The target is phosphoribosylformylglycinamidine synthase subunit PurS from Propionibacteriaceae.

Target sequence: MGFFSRSKSNKSADNNKSSQQEQVAPGQVSETDRAKRVVVNVMPKPEILDPQGKAVSASLRRLGYEGLSVRQGKRFEIEVEGEITDERLEQIRHAAETLLANTVIEKFDVTVEMA

Starting nanobody, numbered sequentially along the chain: EVQLQASGGGLVQAGGSLRLSCAASGRTRYLFYTAWFRQAPGKEREFVTAILLNLGDTSYTDSVKGRFTISRDNAKNTVYLEMNSLKPEDTAVYYCATTPSLLSEGPDEESRYDYWGQGTQVTVSS

Computed backbone of the complex, before any changes:
Amino acid sequence: MGFFSRSKSNKSADNNKSSQQEQVAPGQVSETDRAKRVVVNVMPKPEILDPQGKAVSASLRRLGYEGLSVRQGKRFEIEVEGEITDERLEQIRHAAETLLANTVIEKFDVTVEMA
Amino acid sequence: EVQLQASGGGLVQAGGSLRLSCAASGRTRYLFYTAWFRQAPGKEREFVTAILLNLGDTSYTDSVKGRFTISRDNAKNTVYLEMNSLKPEDTAVYYCATTPSLLSEGPDEESRYDYWGQGTQVTVSS
């Protein structure tokens, strides 16, 4: 589509708008700032042996992929009902620290994936 | 998608004070850490201090503890570094950096920061 969209749409194209997402006055969330989900990435700490990554690295060498070193981790995609608030994020951070990662041998980060 | 503007640097006598500012614009809603790093001539860039934006927890490298204070004004999306009792060895370009990642380990590794300001020069004369 190489053409610019014209704003000559008729009124019926605008009649089913849901406003559920736009009700917050202070700190209003624009559509460009809409959070999609929370992501927790868990990786072995750098000083900790990673047998799965080493096995993958060895397999890649046998297949002719030279000069690659692999470390393996876990990605958790967390759907949140309602708004992703600071309180919600702290709950998720706590869950990551106590359930999703073994913090003796792993590190994690928590991010909000944006739409 | 986040831009940082560092400012407030300058020339000051030893024992003096400066306040640096790091103003963020763009997609700032879910930024978690803002940190200051510095690079002196001929040296590698080093961590100075960081603040966890939502809770206010702070971290400082040992050489600045008691002299530097990091703070935030979330309404202005701005982080400040108040530097007191400045020494010639504090002379460096100071960079602010921010990340959307809430980290399980400390915020002192520069590779963890996604967005960087241009830097502001601090020169402390003896």

All structures and outcomes here were computed from models of the binding interface, not measured.

Step 1 combined Y30→F and F32→L in the binder's CDR1. Y30 lay against target A35, I84, L89, V112 and M114 and hydrogen-bonded to the I84 backbone, while F32 rested on L89. Predicted affinity decreased. The variant could not be placed reliably, so its contacts were unknown. Losing either the tyrosine hydroxyl or the ring at 32 could have been responsible.

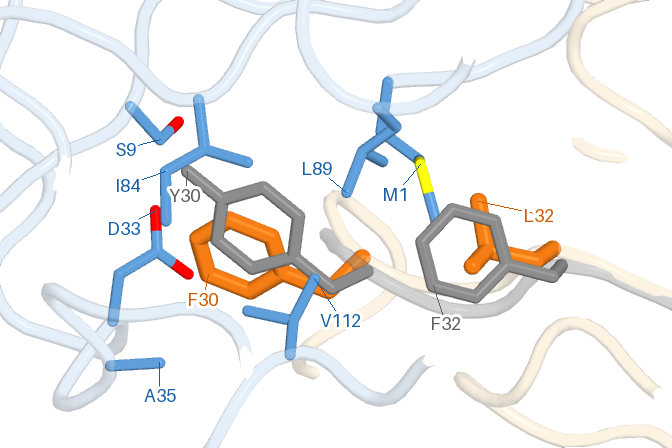
Y30→F and F32→L, with old side chains in gray, new ones in orange, and target residues including A35, I84, L89 and V112 in blue. Each close-up shows one of several predicted models, with close polar atoms joined by dashes; the text follows the consensus of the predictions, so the two can differ.

Step 2 paired Y30→G, at that same largely hydrophobic patch, with L103→M in CDR3, where the leucine grazed target F108 and D109. Computed binding went down, and the binding geometry was again uncertain. Glycine removed the whole tyrosine side chain, the likelier cause, although the two changes were not separated.

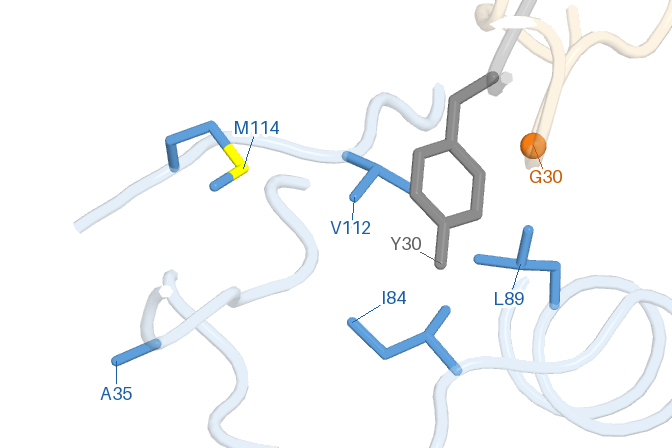
Y30→G with target A35, I84, L89, V112 and M114.

Step 3 made N54→L in CDR2 and P107→V in CDR3. N54 only brushed target D86, and P107 had no lasting contact. Predicted affinity increased greatly, and this design became the incumbent. L54 settled against target D86, L89 and E90, while V107 stayed clear. The binder moved somewhat, and its R29 gained a hydrogen bond to the target's I84 backbone. Leucine covering the helix was a plausible explanation, but replacing the proline could also have mattered.

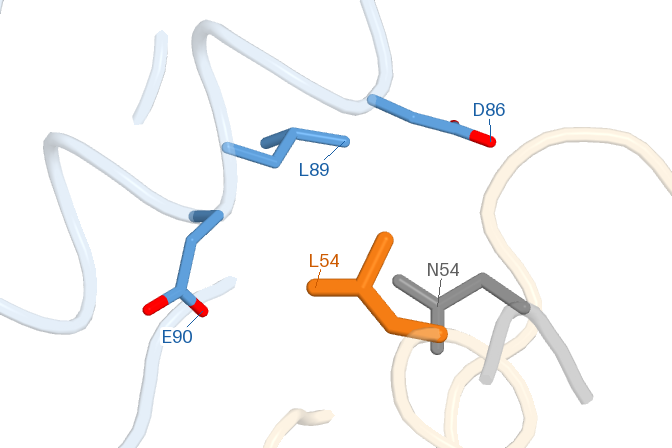
N54→L with target D86, L89 and E90.

Step 4 tried P100→H in CDR3, where the proline lightly touched target V110 and T111. The variant was a better predicted binder and was kept. Histidine touched the same residues just as lightly, and a shift of the binder cost R29 its hydrogen bond to target I84. The contacts did not explain the gain; removing proline's constraint may have helped the loop settle.

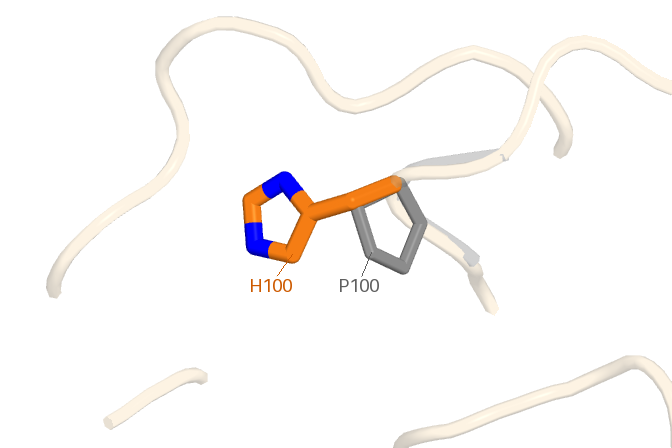
P100→H, with the old binder overlaid on the new pose and no target residue near enough to draw.

Step 5 introduced L55→R in CDR2, replacing a leucine that leaned on target E90. Predicted affinity was essentially unchanged, and leucine stayed. With some repositioning, the arginine formed a salt bridge with E90 but also approached the target's positive R93. Attraction and repulsion may have cancelled.

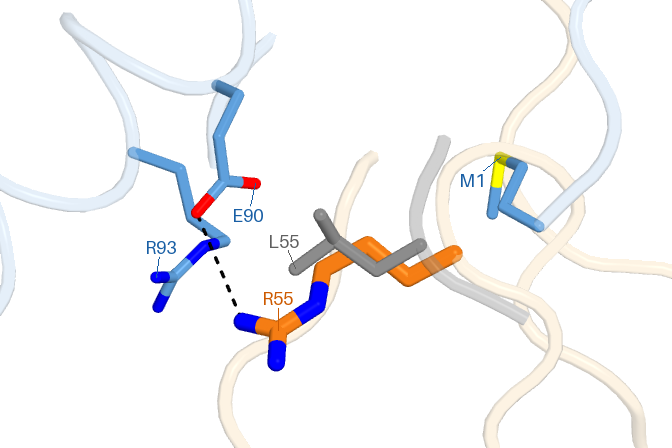
L55→R with target M1, E90 and R93.

Step 6 was L54→Y, at the leucine covering target D86, L89 and E90. Computed binding held about level, so the incumbent remained. Tyrosine still met D86 and E90 and hydrogen-bonded to the latter, but lost L89. As the binder adjusted, its S59 reached target F4 and its L55 left E90. The gains and losses apparently balanced.

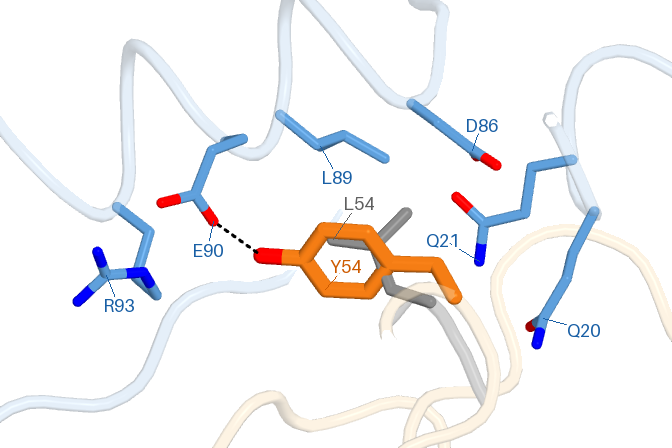
L54→Y, with the old binder overlaid on the new pose, near target D86, L89, E90 and R93.

Step 7 took L103→M alone, at the position that skimmed target F108 and D109. This design was expected to be a stronger binder and became the incumbent. The binder shifted, but methionine made the same marginal contacts, leaving the gain unexplained. The result did suggest that Y30→G had caused the loss in step 2.

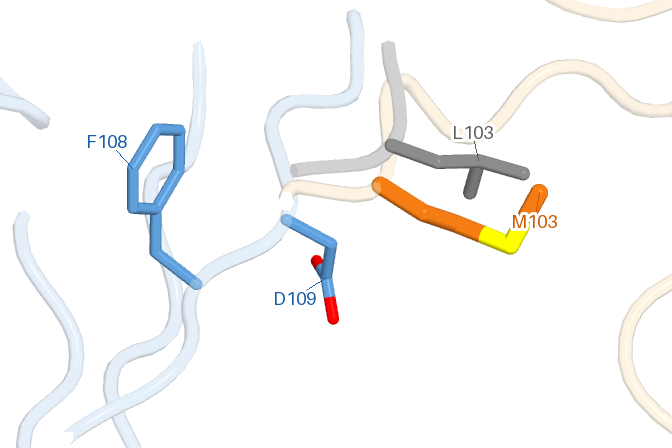
L103→M with target F108 and D109.

Step 8 tested G26→R in CDR1, where the glycine had no persistent partner on the target. Predicted affinity was lower, and the change was dropped. The binder moved a little, and arginine found no partner either. The contacts offered no explanation, though the loop may have needed glycine's backbone freedom.

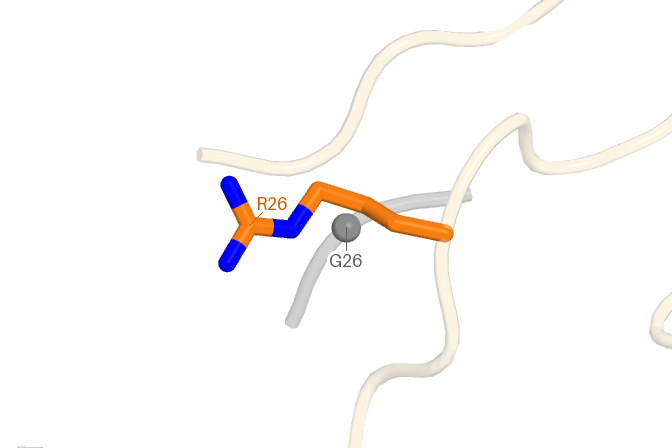
G26→R, with the old binder overlaid on the new pose and no target residue within drawing range.

Step 9 combined L54→N with V107→I. L54 sat against target D86, L89 and E90, while V107 was away from the interface. The result was a poorer predicted binder and was set aside. In a shifted arrangement, N54 only grazed target N15 and D86, and binder L55 lost E90, although I107 reached target F3. Reduced coverage of the helix probably outweighed that new contact.

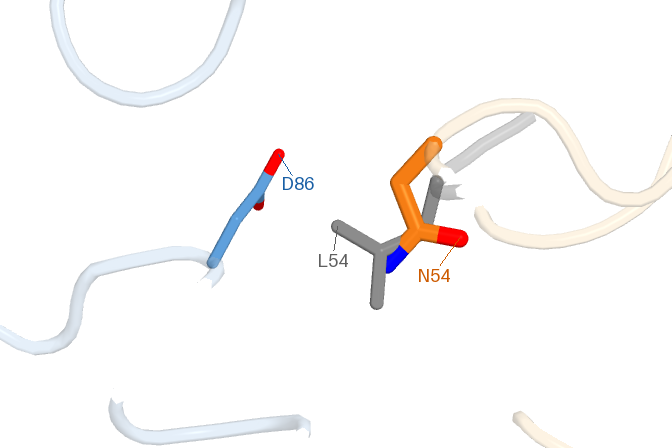
L54→N, with the old binder overlaid on the new pose, beside target D86.

Step 10 made Y30→R, replacing the ring that spanned target A35, I84, L89, V112 and M114. Computed binding went down sharply, and tyrosine was retained. The binder adopted another orientation. Arginine kept a hydrogen bond to the I84 backbone and contact with L89, and added a salt bridge and a backbone hydrogen bond with target D86. However, it gave up A35, V112 and M114. Polar bonds seemingly could not replace broad hydrophobic contact here.

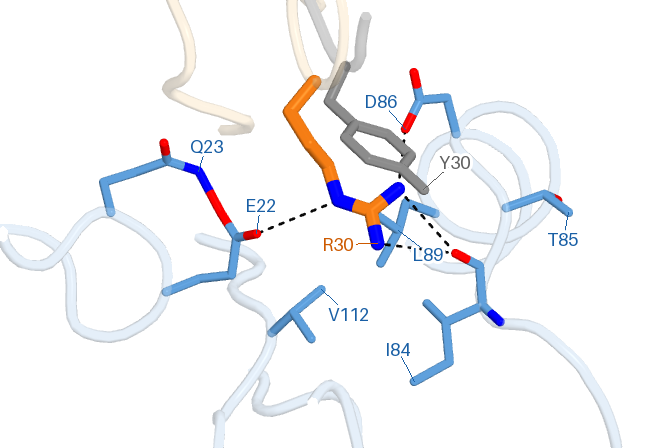
Y30→R, with the old binder overlaid on the new pose, among target residues including I84, D86, L89 and V112.

Step 11 tried F32→W at the phenylalanine resting on target L89. Predicted affinity decreased steeply, and the incumbent stood. Tryptophan still touched L89, but the binder moved and its L54 lost that residue, even as R29 regained its hydrogen bond to the target's I84 backbone. The larger ring probably crowded the packing around L89.

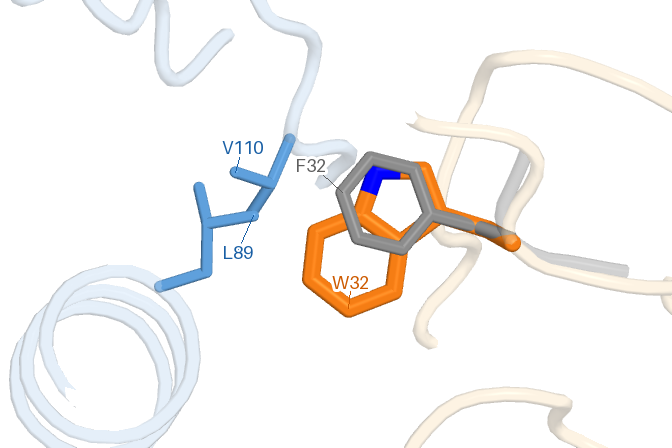
F32→W with target L89 and V110.

Step 12 applied L54→N by itself, at the contact with target D86, L89 and E90. The variant was expected to be a weaker binder and was not kept. It docked differently, with asparagine holding no consistent contact. This isolated the value of L54 and supported its role in step 3. Since tyrosine had been tolerated, the site seemed to need more nonpolar surface than asparagine offered.

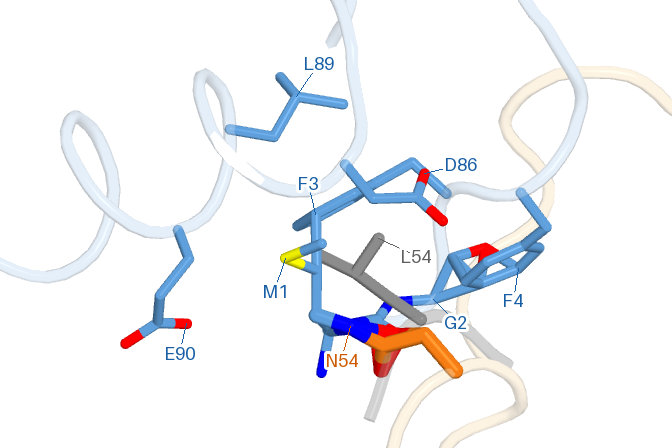
L54→N with target residues including D86, L89 and E90.

Step 13 was R29→K in CDR1, where arginine formed a salt bridge with target E83. Predicted affinity stayed about the same, and arginine remained. The binder sat differently, and lysine had no regular partner. The bridge may have been worth little, as is common for ion pairs exposed to water.

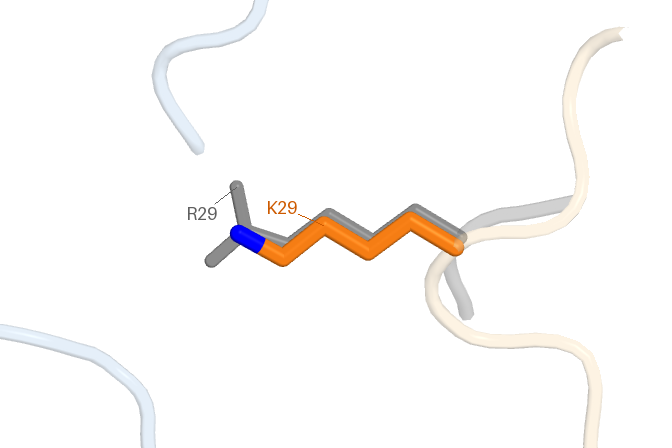
R29→K, with the old binder overlaid on the new pose and no target residue close enough to show.

Step 14 tested R27→Q in CDR1. R27 had touched target M114 in the starting design but had no stable contact in the incumbent. Computed binding hardly moved, and the change was not adopted. Despite some movement of the binder, glutamine also stayed off the target, suggesting that this position contributed little.

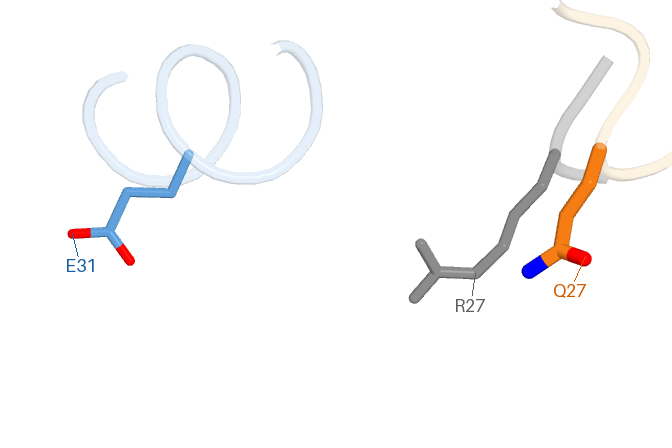
R27→Q with target E31.

Step 15 joined F32→I with S104→N in CDR3. F32 lay on target L89. S104 nestled against target F108 and hydrogen-bonded to its backbone through both main chain and side chain. Predicted affinity was much lower, and both changes were discarded. No dependable complex emerged. Losing the ring or enlarging the serine could each have disrupted the fit.

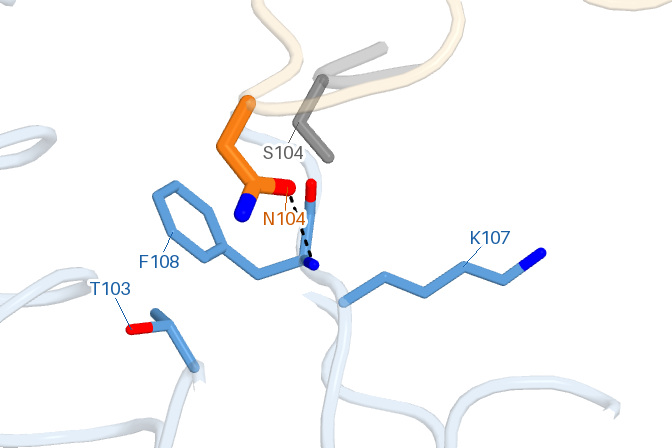
S104→N with target T103, K107 and F108.

Step 16 made S101→T and E109→L in CDR3. S101 brushed target D109, V110 and T111, while binder E109 had no sustained contact. Computed binding went up, and both changes entered the incumbent. The binder took a different orientation, with T101 fitting against target D109 and T111 and L109 still out of contact. Threonine's extra methyl may have improved the fit along the strand, but removing the glutamate could also have helped.

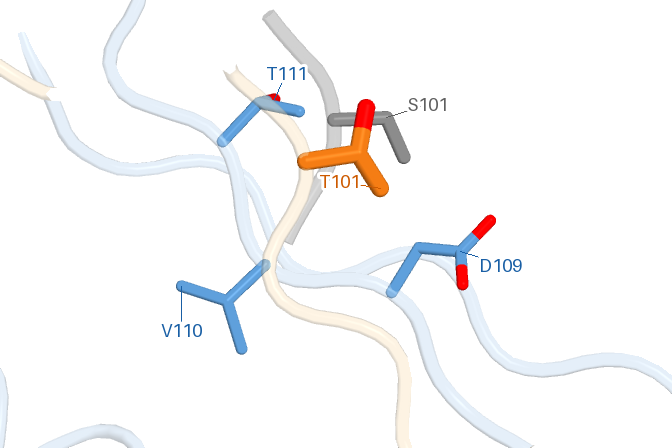
S101→T with target D109, V110 and T111.

Step 17 tried S104→Y alone, at the serine hydrogen-bonded to the target's F108 backbone. The variant was a far poorer predicted binder and was rejected. Its placement was too uncertain to assign contacts. Tyrosine was probably too large to sit so near the strand, and its hydroxyl too distant to replace serine's.

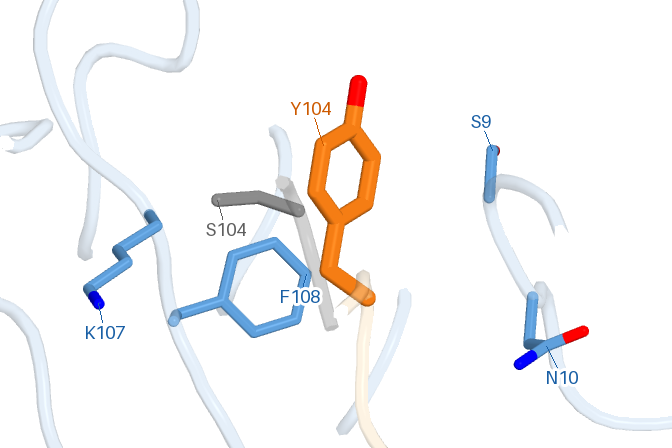
S104→Y with target S9, N10, K107 and F108.

The best design came from step 16 and carried N54→L, P100→H, S101→T, L103→M, P107→V and E109→L. Its predicted affinity was far higher than the starting nanobody's, and its interface was modelled with confidence.

Final sequence: EVQLQASGGGLVQAGGSLRLSCAASGRTRYLFYTAWFRQAPGKEREFVTAILLLLGDTSYTDSVKGRFTISRDNAKNTVYLEMNSLKPEDTAVYYCATTHTLMSEGVDLESRYDYWGQGTQVTVSS

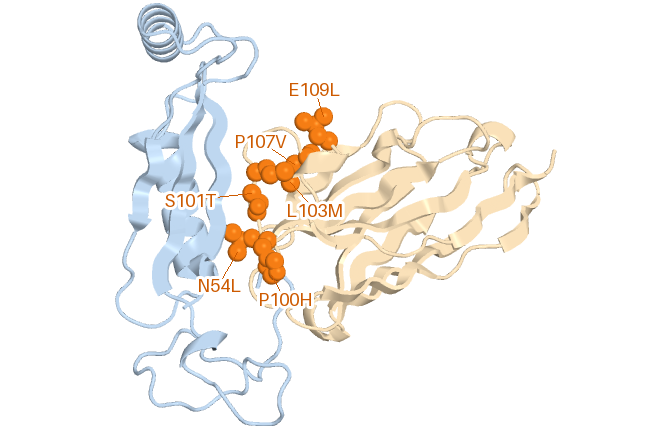
The whole final complex, with the target in pale blue, the binder in pale orange and side chains that differ from the start as orange spheres.

The predictions favored a binder that covered the target's hydrophobic surface around L89 and V112. Tyrosine at binder position 30 supplied both a broad ring and a hydrogen bond to the target's I84 backbone. Phenylalanine suited position 32, against L89 and V112, where tryptophan fared badly and smaller replacements appeared only in pairs that lost ground. Position 54 needed a sizeable, mostly nonpolar side chain over the helix at D86 and E90, with leucine or tyrosine preferred to asparagine.

Along the target's strand, the models favored CDR3 backbone hydrogen bonds from L102 to target V110 and from S104 to target F108, with a small, hydrogen-bonding side chain at 104. Threonine fitted at 101, although it was never tested alone. H100 and M103 helped without clear new contacts. Binder L31, L53 and N74 also met the target's N-terminal M1 to F4, but that tail may be flexible and was less convincing as an anchor.

The predictions argued against bulk at binder positions 32 and 104, arginine at 26, and trading hydrophobic coverage for charge. New salt bridges brought no computed gain, whether from position 55 to target E90 beside R93 or from position 30 to target D86.